# Side-chain swaps in a minibinder against Glr2863

The starting design is a helical minibinder of 94 residues, modelled against the Glr2863 protein of Gloeobacterales.

Target sequence: MVHFDNPKDRPVYIISVAAELVGMHPQTLRQYERAGLVHPYRMPGRGEGKGGKERETRLYSEHDIEQLRYIKRLTQELKVNLEGVKQIALLKEELDLRQRELDKQKQKMQQEIQRLRSKIGQLEVQIEEEV

Starting binder: SEAERINREDMERLFEWAALLREMIRTGKSSPEDVSWLAIVVYVALVEALAFGKLGGYSRERVEALAEEVRQLAERILSPADKASVAALVAEFQ

Backbone model:
């Protein structure tokens, strides 16, 4: 099993449960997976399914549910077709990546500010001791 | 119907996973994390199936018995945090 640090990333919903939570047909969830819009965890099955192939069970996380609800809003409320949803998802991913890079830069700057504040404090003490 | 077929496949899977869960506990060879995870997956799915009548041709009494068995296993093995997570997950079906 894969360990998950964030409880929202832990895949605990089989497809029928996920479909009920978002109000979609299971086939629609599979359509979105094929389109690259959601990435459920694929748990290997025990034993063969019909046709002799090993069964995989898709497990969805709470994060996946949130993503599916967002897609539902785009398609049902904003009437965006599937191709438009794909383009919006690509832009959202790019924005998320840029936001993460900005957060890293902010942390680096905050660390450097703290280092400089500490250095100034050390110099202030040295000046007072020499006087 | 396709819905009935899907529900039956899901229920067969849940019975198989419940049997796997019993075996994992009996042998003690599986990590506590894997045991806890499978217990959550199976129990949440059983509660959903009962709540929405998705029994796949299985009697309600038999599915209720399985759900109660898994519930008792989960009560013994899950951490307080996992118990809280399960409670939150199943609340979505009420």
């Amino acid at each position: 099993m894969v360990h998950f640090d964030n409880p929202k990333d832990r895949p605990v919903y089989i497809i029928s449960v996920a479909a009920e939570l978002v109000g979609m047909h299971p086939q629609t969830l599979r359509q979105y997976e094929r389109a690259g819009l959601v990435h459920p965890y694929r748990m290997p099955g025990r034993g063969e399914g019909k046709g002799g192939k090993e069964r995989e069970t898709r497990l969805y996380s709470e994060h996946d549910i949130e993503q599916l609800r967002y897609i539902k809003r785009l398609t049902q409320e904003l009437k965006v077709n599937l191709e438009g949803v794909k383009q919006i998802a690509l832009l959202k991913e790019e924005l998320d990546l840029r936001q993460r890079e900005l957060d890293k830069q902010k942390q680096k700057m905050q660390q450097e500010i703290q280092r400089l504040r500490s250095k100034i404090g050390q110099l202030e003490v040295q000046i007072e001791e020499e006087v | 119907s396709e819905a009935e077929r899907i529900n039956r496949e899901d229920m067969e899977r849940l019975f198989e996973w419940a049997a796997l869960l019993r075996e994992m506990i009996r042998t003690g060879k599986s990590s506590p994390e894997d045991v806890s995870w499978l217990a959550i997956v199976v129990y949440v799915a059983l509660v959903e199936a009962l709540a929405f009548g998705k029994l796949g041709g299985y009697s309600r009494e038999r599915v209720e018995a399985l759900a109660e068995e898994v519930r008792q296993l989960a009560e013994r093995i899950l951490s307080p945090a996992d118990k809280a997570s399960v409670a939150a997950l199943v609340a979505e079906f009420q």

The binder's first helix lies across target I14, S16, M43 and T57. Its second helix follows the target loop from R10 to I14 and reaches target V17 and E20, while its fourth helix meets target R10, Y13 and L21. All structures and binding effects here are computed, not measured. Each variant is built on the running best, initially this design, and swap positions always refer to the binder.

## 1. Positions 10 and 89

This variant swaps D to A at position 10 and L to V at position 89. The aspartate rests on target I14 and hydrogen-bonds to target S16; the leucine lies against target Y13. Predicted affinity decreases sharply, and no reliable pose emerges. Either shortened side chain could be responsible.

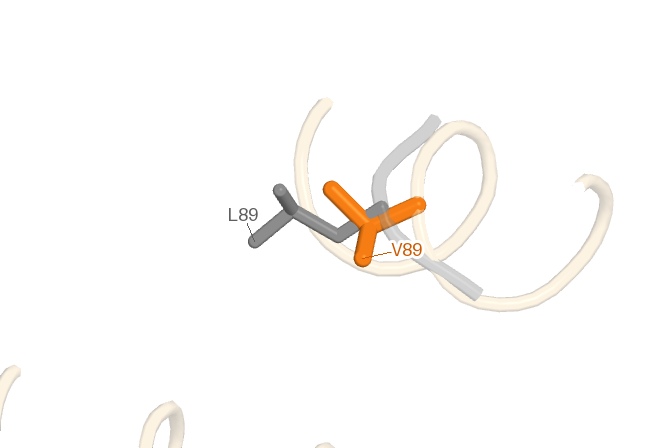
L to V at position 89, with the earlier binder overlaid on the new pose, the old side chain gray and the new orange; target residues, blue in close-ups, are too distant to appear. Throughout, dashed lines are the polar contacts of just the one model drawn; the discussion ignores those that don't recur across predictions.

## 2. Position 16

The swap is E to V at position 16, where the helix 1 glutamate forms a salt bridge with target R55. It is predicted to weaken binding, and the binder's placement becomes uncertain. Valine cannot pair with arginine, which probably explains the cost.

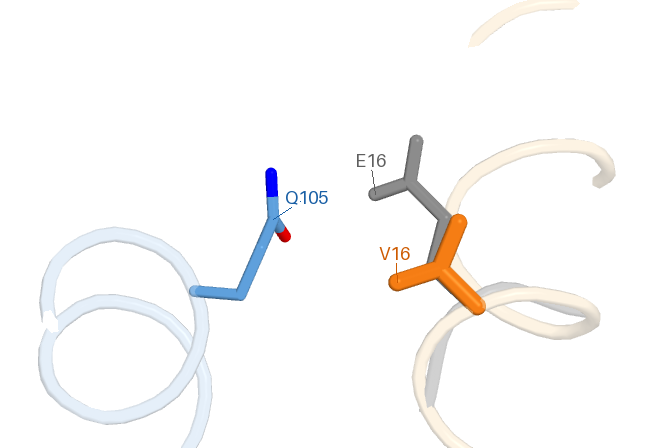
E to V at position 16, overlaid in the new pose, with target Q105.

## 3. Positions 10 and 48

Here D to G at position 10 accompanies E to D at position 48. The original aspartate contacts target I14 and S16, and the glutamate touches target V17 near the like-charged target E20. The predicted effect is strongly negative, with no dependable pose. Glycine removes a hydrogen-bonding side chain and may loosen helix 1, but the two swaps cannot be separated.

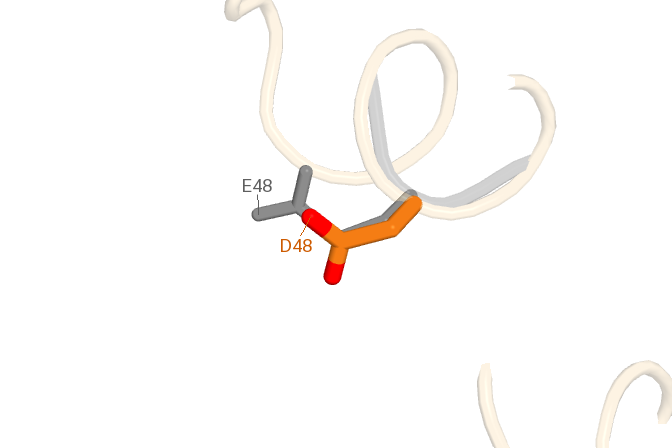
E to D at position 48, overlaid in the new pose, with no target residue in range.

## 4. Positions 40 and 41

Two helix 2 neighbours, both resting on target V12, change: I to L at position 40 and V to K at position 41. Predicted affinity decreases steeply, and the complex is no longer well defined. A charged lysine may suit this nonpolar contact poorly, although leucine's different branching could contribute.

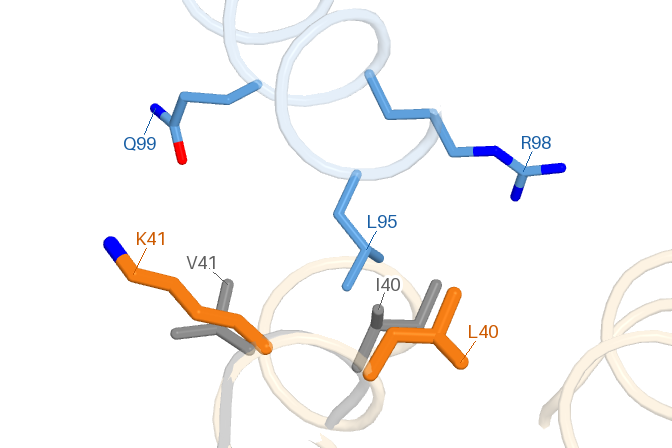
V to K at position 41 and I to L at position 40, overlaid in the new pose, with target L95, R98 and Q99.

## 5. Position 88

This variant swaps A to R at position 88, a helix 4 site with no consistent target contact. The change is predicted to strengthen binding greatly. Binder R88 forms a salt bridge with target E62, binder L89 now meets that same glutamate, and binder W37 adds packing against target P11. The long, positive side chain apparently reaches a charge that alanine cannot. This variant becomes the running best.

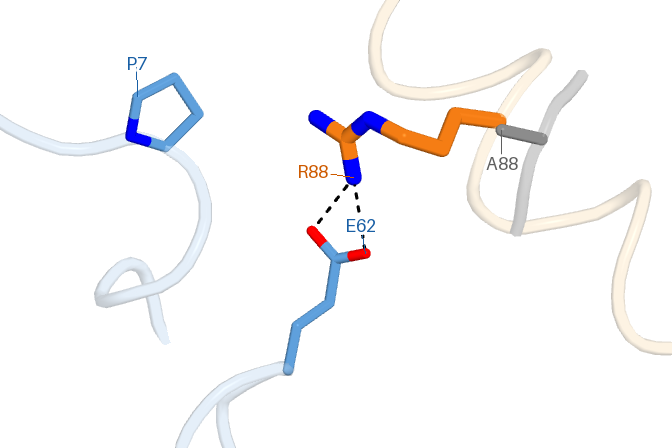
A to R at position 88, with target P7 and E62.

## 6. Positions 33 and 34

The swaps are E to I at position 33 and D to L at position 34, where both helix 2 residues graze target M1. The predicted effect is negative. The isoleucine only brushes target V2, and the leucine finds no lasting partner. Nonpolar groups probably bury too little here to repay the loss of the acids.

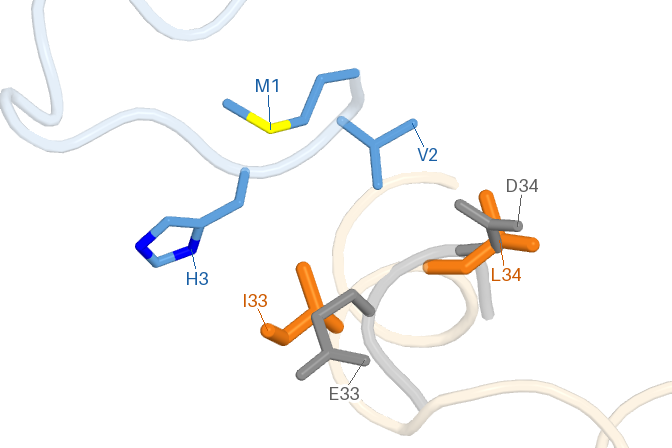
E to I at position 33 and D to L at position 34, with target M1, V2 and H3.

## 7. Position 10

A single swap, D to N at position 10, alters the residue that hydrogen-bonds to target S16. Predicted affinity decreases greatly, leaving no trustworthy pose. Asparagine is nearly the same size but is neutral and replaces an acceptor oxygen with a donor group, so the carboxylate itself appears to matter. This also fits the earlier variants carrying alanine or glycine here.

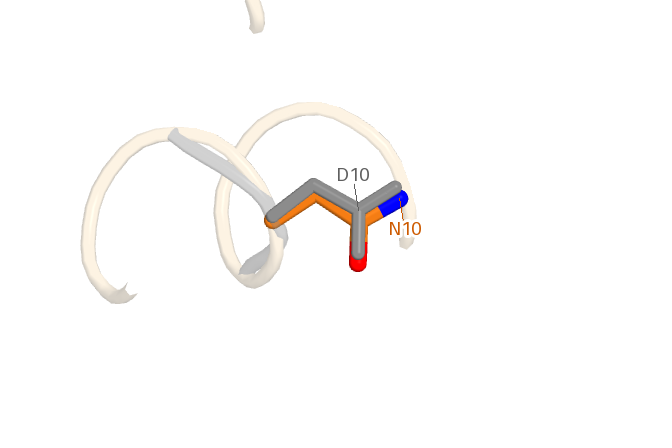
D to N at position 10, overlaid in the new pose, with no target residue near enough to show.

## 8. Position 13

In helix 1, R to Q at position 13 replaces a positive side chain lying near the equally positive target R55. Predicted affinity is essentially unchanged. The glutamine hydrogen-bonds to target T57, and any repulsion relieved seems minor. The running best keeps its arginine.

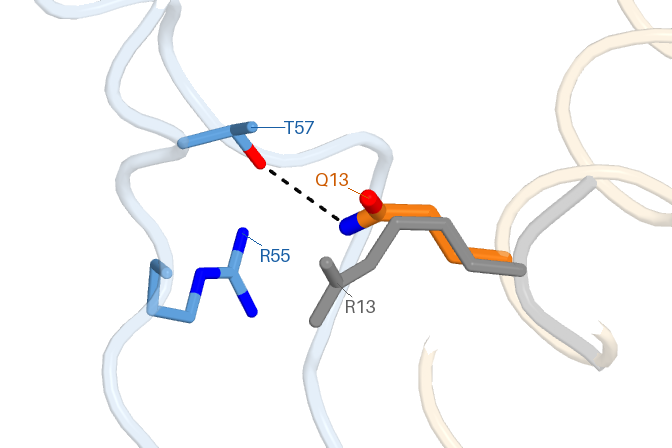
R to Q at position 13, with target R55 and T57.

## 9. Position 52

The swap F to Y at position 52 adds a hydroxyl to a helix 2 ring that leans on target E20. The predicted effect is neutral. Tyrosine makes the same contact, suggesting that its hydroxyl adds little, and it is not carried forward.

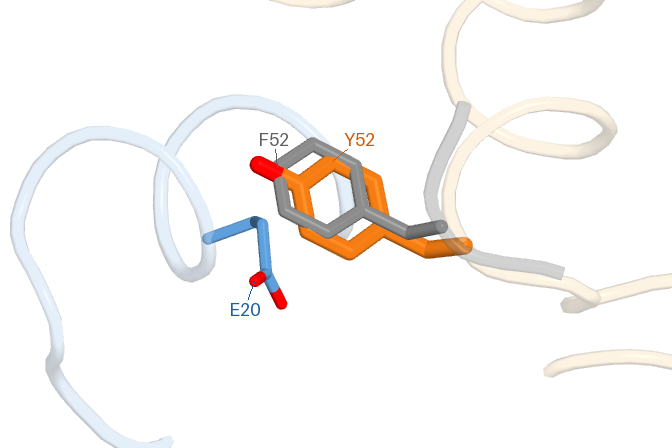
F to Y at position 52, with target E20.

## 10. Positions 45 and 92

This variant combines A to N at position 45 with E to Q at position 92. The helix 2 alanine scarcely reaches target I14 and V17; the helix 4 glutamate touches target L21 and forms a salt bridge with target R69. Predicted affinity increases, and both swaps enter the running best.

Binder N45 hydrogen-bonds to the backbone of target V12 and I14 and nestles against target Y13 and I14, while binder Q92 hydrogen-bonds to target E62. The pose shifts: the start of helix 1 settles against target H25, P26 and Q27, binder W17 leaves target I14, and binder I40 and V41 leave target V12. An amide can both donate and accept hydrogen bonds, which plausibly suits an exposed loop backbone, but this comparison cannot divide the credit between the swaps.

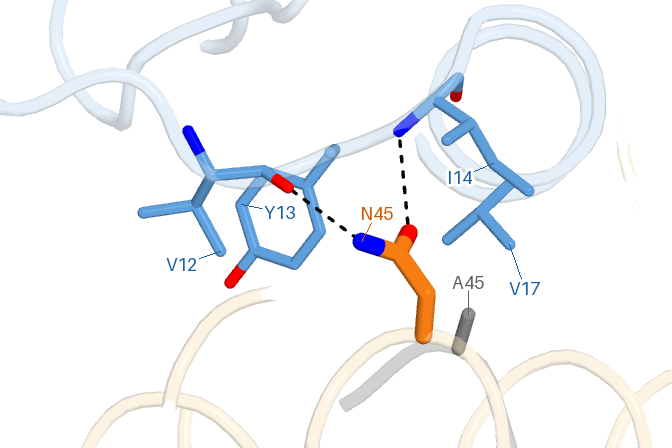
A to N at position 45, with target V12, Y13, I14 and V17.

## 11. Positions 10 and 20

Helix 1 receives D to F at position 10 and L to W at position 20. The aspartate touches target I14 and hydrogen-bonds to both the side chain and backbone of target S16; the leucine lies along target R46. The pair is predicted to weaken binding severely, and the binder cannot be placed with confidence. Phenylalanine, bulky and unable to make those bonds, is the likelier cause.

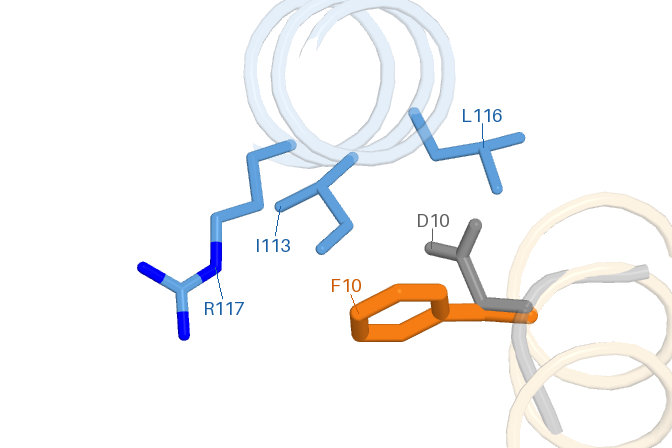
D to F at position 10, overlaid in the new pose, with target I113, L116 and R117.

## 12. Position 20

Now L to W at position 20 is made alone, at the contact with target R46. Predicted affinity stays about level, so leucine is retained. The larger ring spans target M43 and R46 without evident benefit. Its tolerance here points to position 10 as the source of the previous variant's loss.

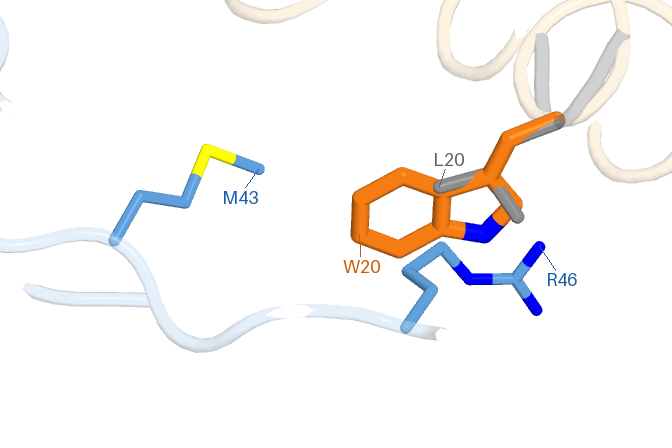
L to W at position 20, with target M43 and R46.

## 13. Position 45

The swap N to S at position 45 shortens the side chain bonded to the backbone of target V12 and I14. The predicted effect is large and negative. Serine only skims target I14 and V17, as alanine does, and the start of helix 1 loses its packing against target H25 through Q27. Binder W17 and I40 regain their earlier contacts. Because binder Q92 is still present, the asparagine appears to be what holds the shifted pose; serine is probably too short to bridge the loop.

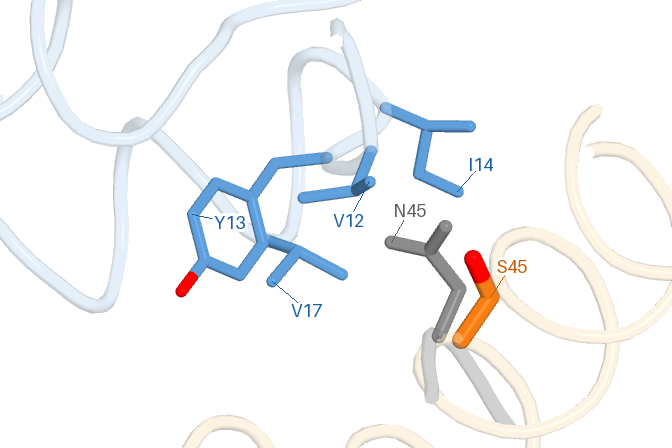
N to S at position 45, with target V12, Y13, I14 and V17.

## 14. Position 13

With R to D at position 13, the charge is reversed on a residue that now touches and hydrogen-bonds to target T57. Binding is predicted to change little, and the swap is set aside. Aspartate keeps a hydrogen bond to that threonine. Since arginine, glutamine and aspartate all manage this, charge seems unimportant here.

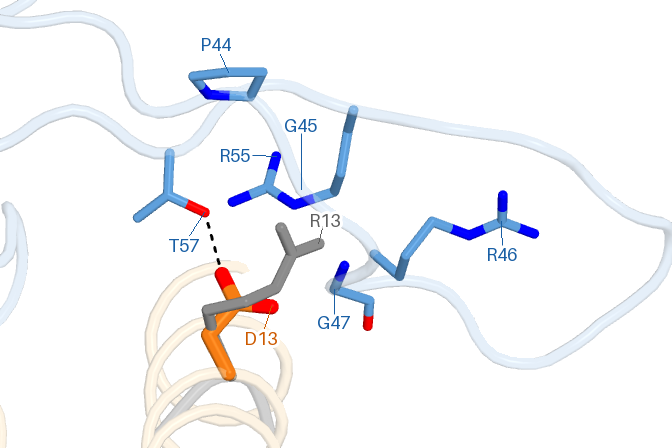
R to D at position 13, with nearby target residues including R46, R55 and T57.

## 15. Positions 37 and 40

This variant swaps W to H at position 37 and I to R at position 40. The tryptophan contacts target M1, R10, M43 and L59 and hydrogen-bonds to the backbone of target P11; the isoleucine just reaches target R10. Predicted affinity holds roughly steady, and neither swap is kept. Histidine touches only target P11, while the arginine takes over the backbone bond and lies against target R10 despite their like charges. One swap may be compensating for the other.

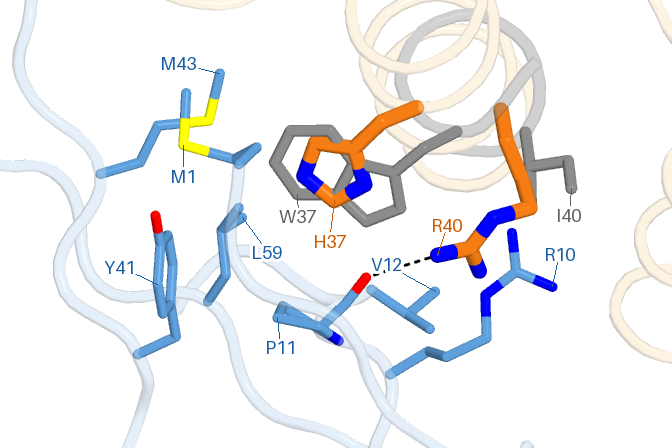
W to H at position 37 and I to R at position 40, with target residues including M1, R10, P11, M43 and L59.

## 16. Positions 7 and 52

Here N to D at position 7 joins F to Y at position 52. The asparagine sits against target S16, and the ring covers target E20 and L21. The predicted effect is negligible, and the running best stands. Aspartate hardly touches target S16, while tyrosine preserves the ring's contacts. Gains elsewhere, including binder F93 against target E66, may offset binder A3 leaving target H25 and P26.

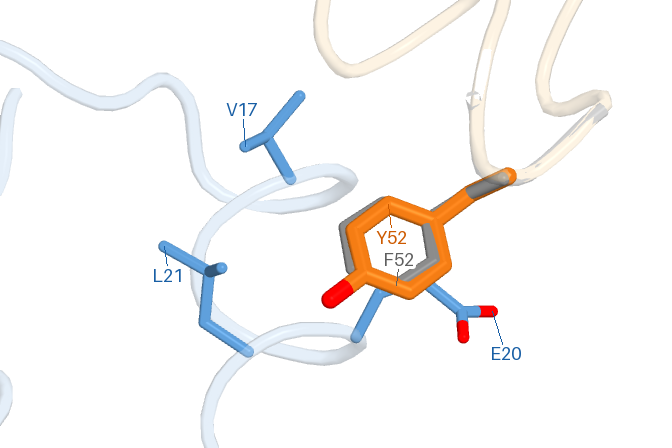
F to Y at position 52, with target V17, E20 and L21.

## 17. Position 48

The swap E to L at position 48 replaces a helix 2 acid resting on target V17. Predicted affinity remains about the same, so glutamate stays. Leucine contacts target Y13 and V17, but binder F93 loses its packing against target Y13, L21 and I65, suggesting an even trade of nonpolar contact.

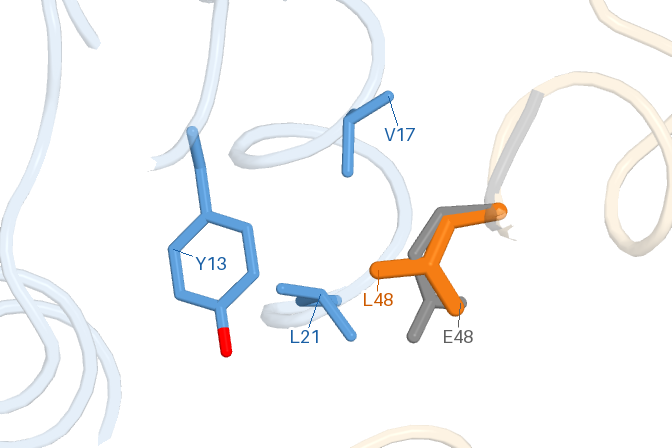
E to L at position 48, with target Y13, V17 and L21.

## The resulting design and the target's preferences

The overall best is variant 10, which carries A to N at position 45, A to R at position 88 and E to Q at position 92. Its interface is confidently modelled, and its predicted affinity is far above that of the start.

Final binder: SEAERINREDMERLFEWAALLREMIRTGKSSPEDVSWLAIVVYVNLVEALAFGKLGGYSRERVEALAEEVRQLAERILSPADKASVARLVAQFQ

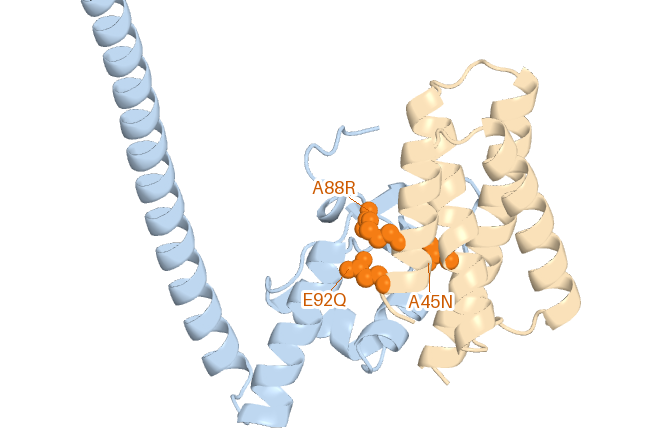
The whole final complex, with the target pale blue, the binder pale orange and side chains that differ from the start as orange spheres.

The predictions favor three polar anchors on the binder: aspartate at position 10 for target S16, asparagine at position 45 for the backbone of target V12 and I14, and arginine at position 88 for target E62. Around them, binder W17 and W37 cover target M43 and L59, binder V44 and L89 meet target V12, and binder F52 and F93 cover target L21, though their individual contributions are not isolated. Position 13 accepts polar side chains of either charge, and tryptophan at 20, leucine at 48 and tyrosine at 52 are tolerated without predicted gain.

The predictions argue against replacing binder D10, even with asparagine, against shortening binder N45, and, in the starting design, against valine in place of binder E16. On the weaker evidence of paired swaps, they also disfavor lysine at position 41 and nonpolar residues in place of the acids at positions 33 and 34.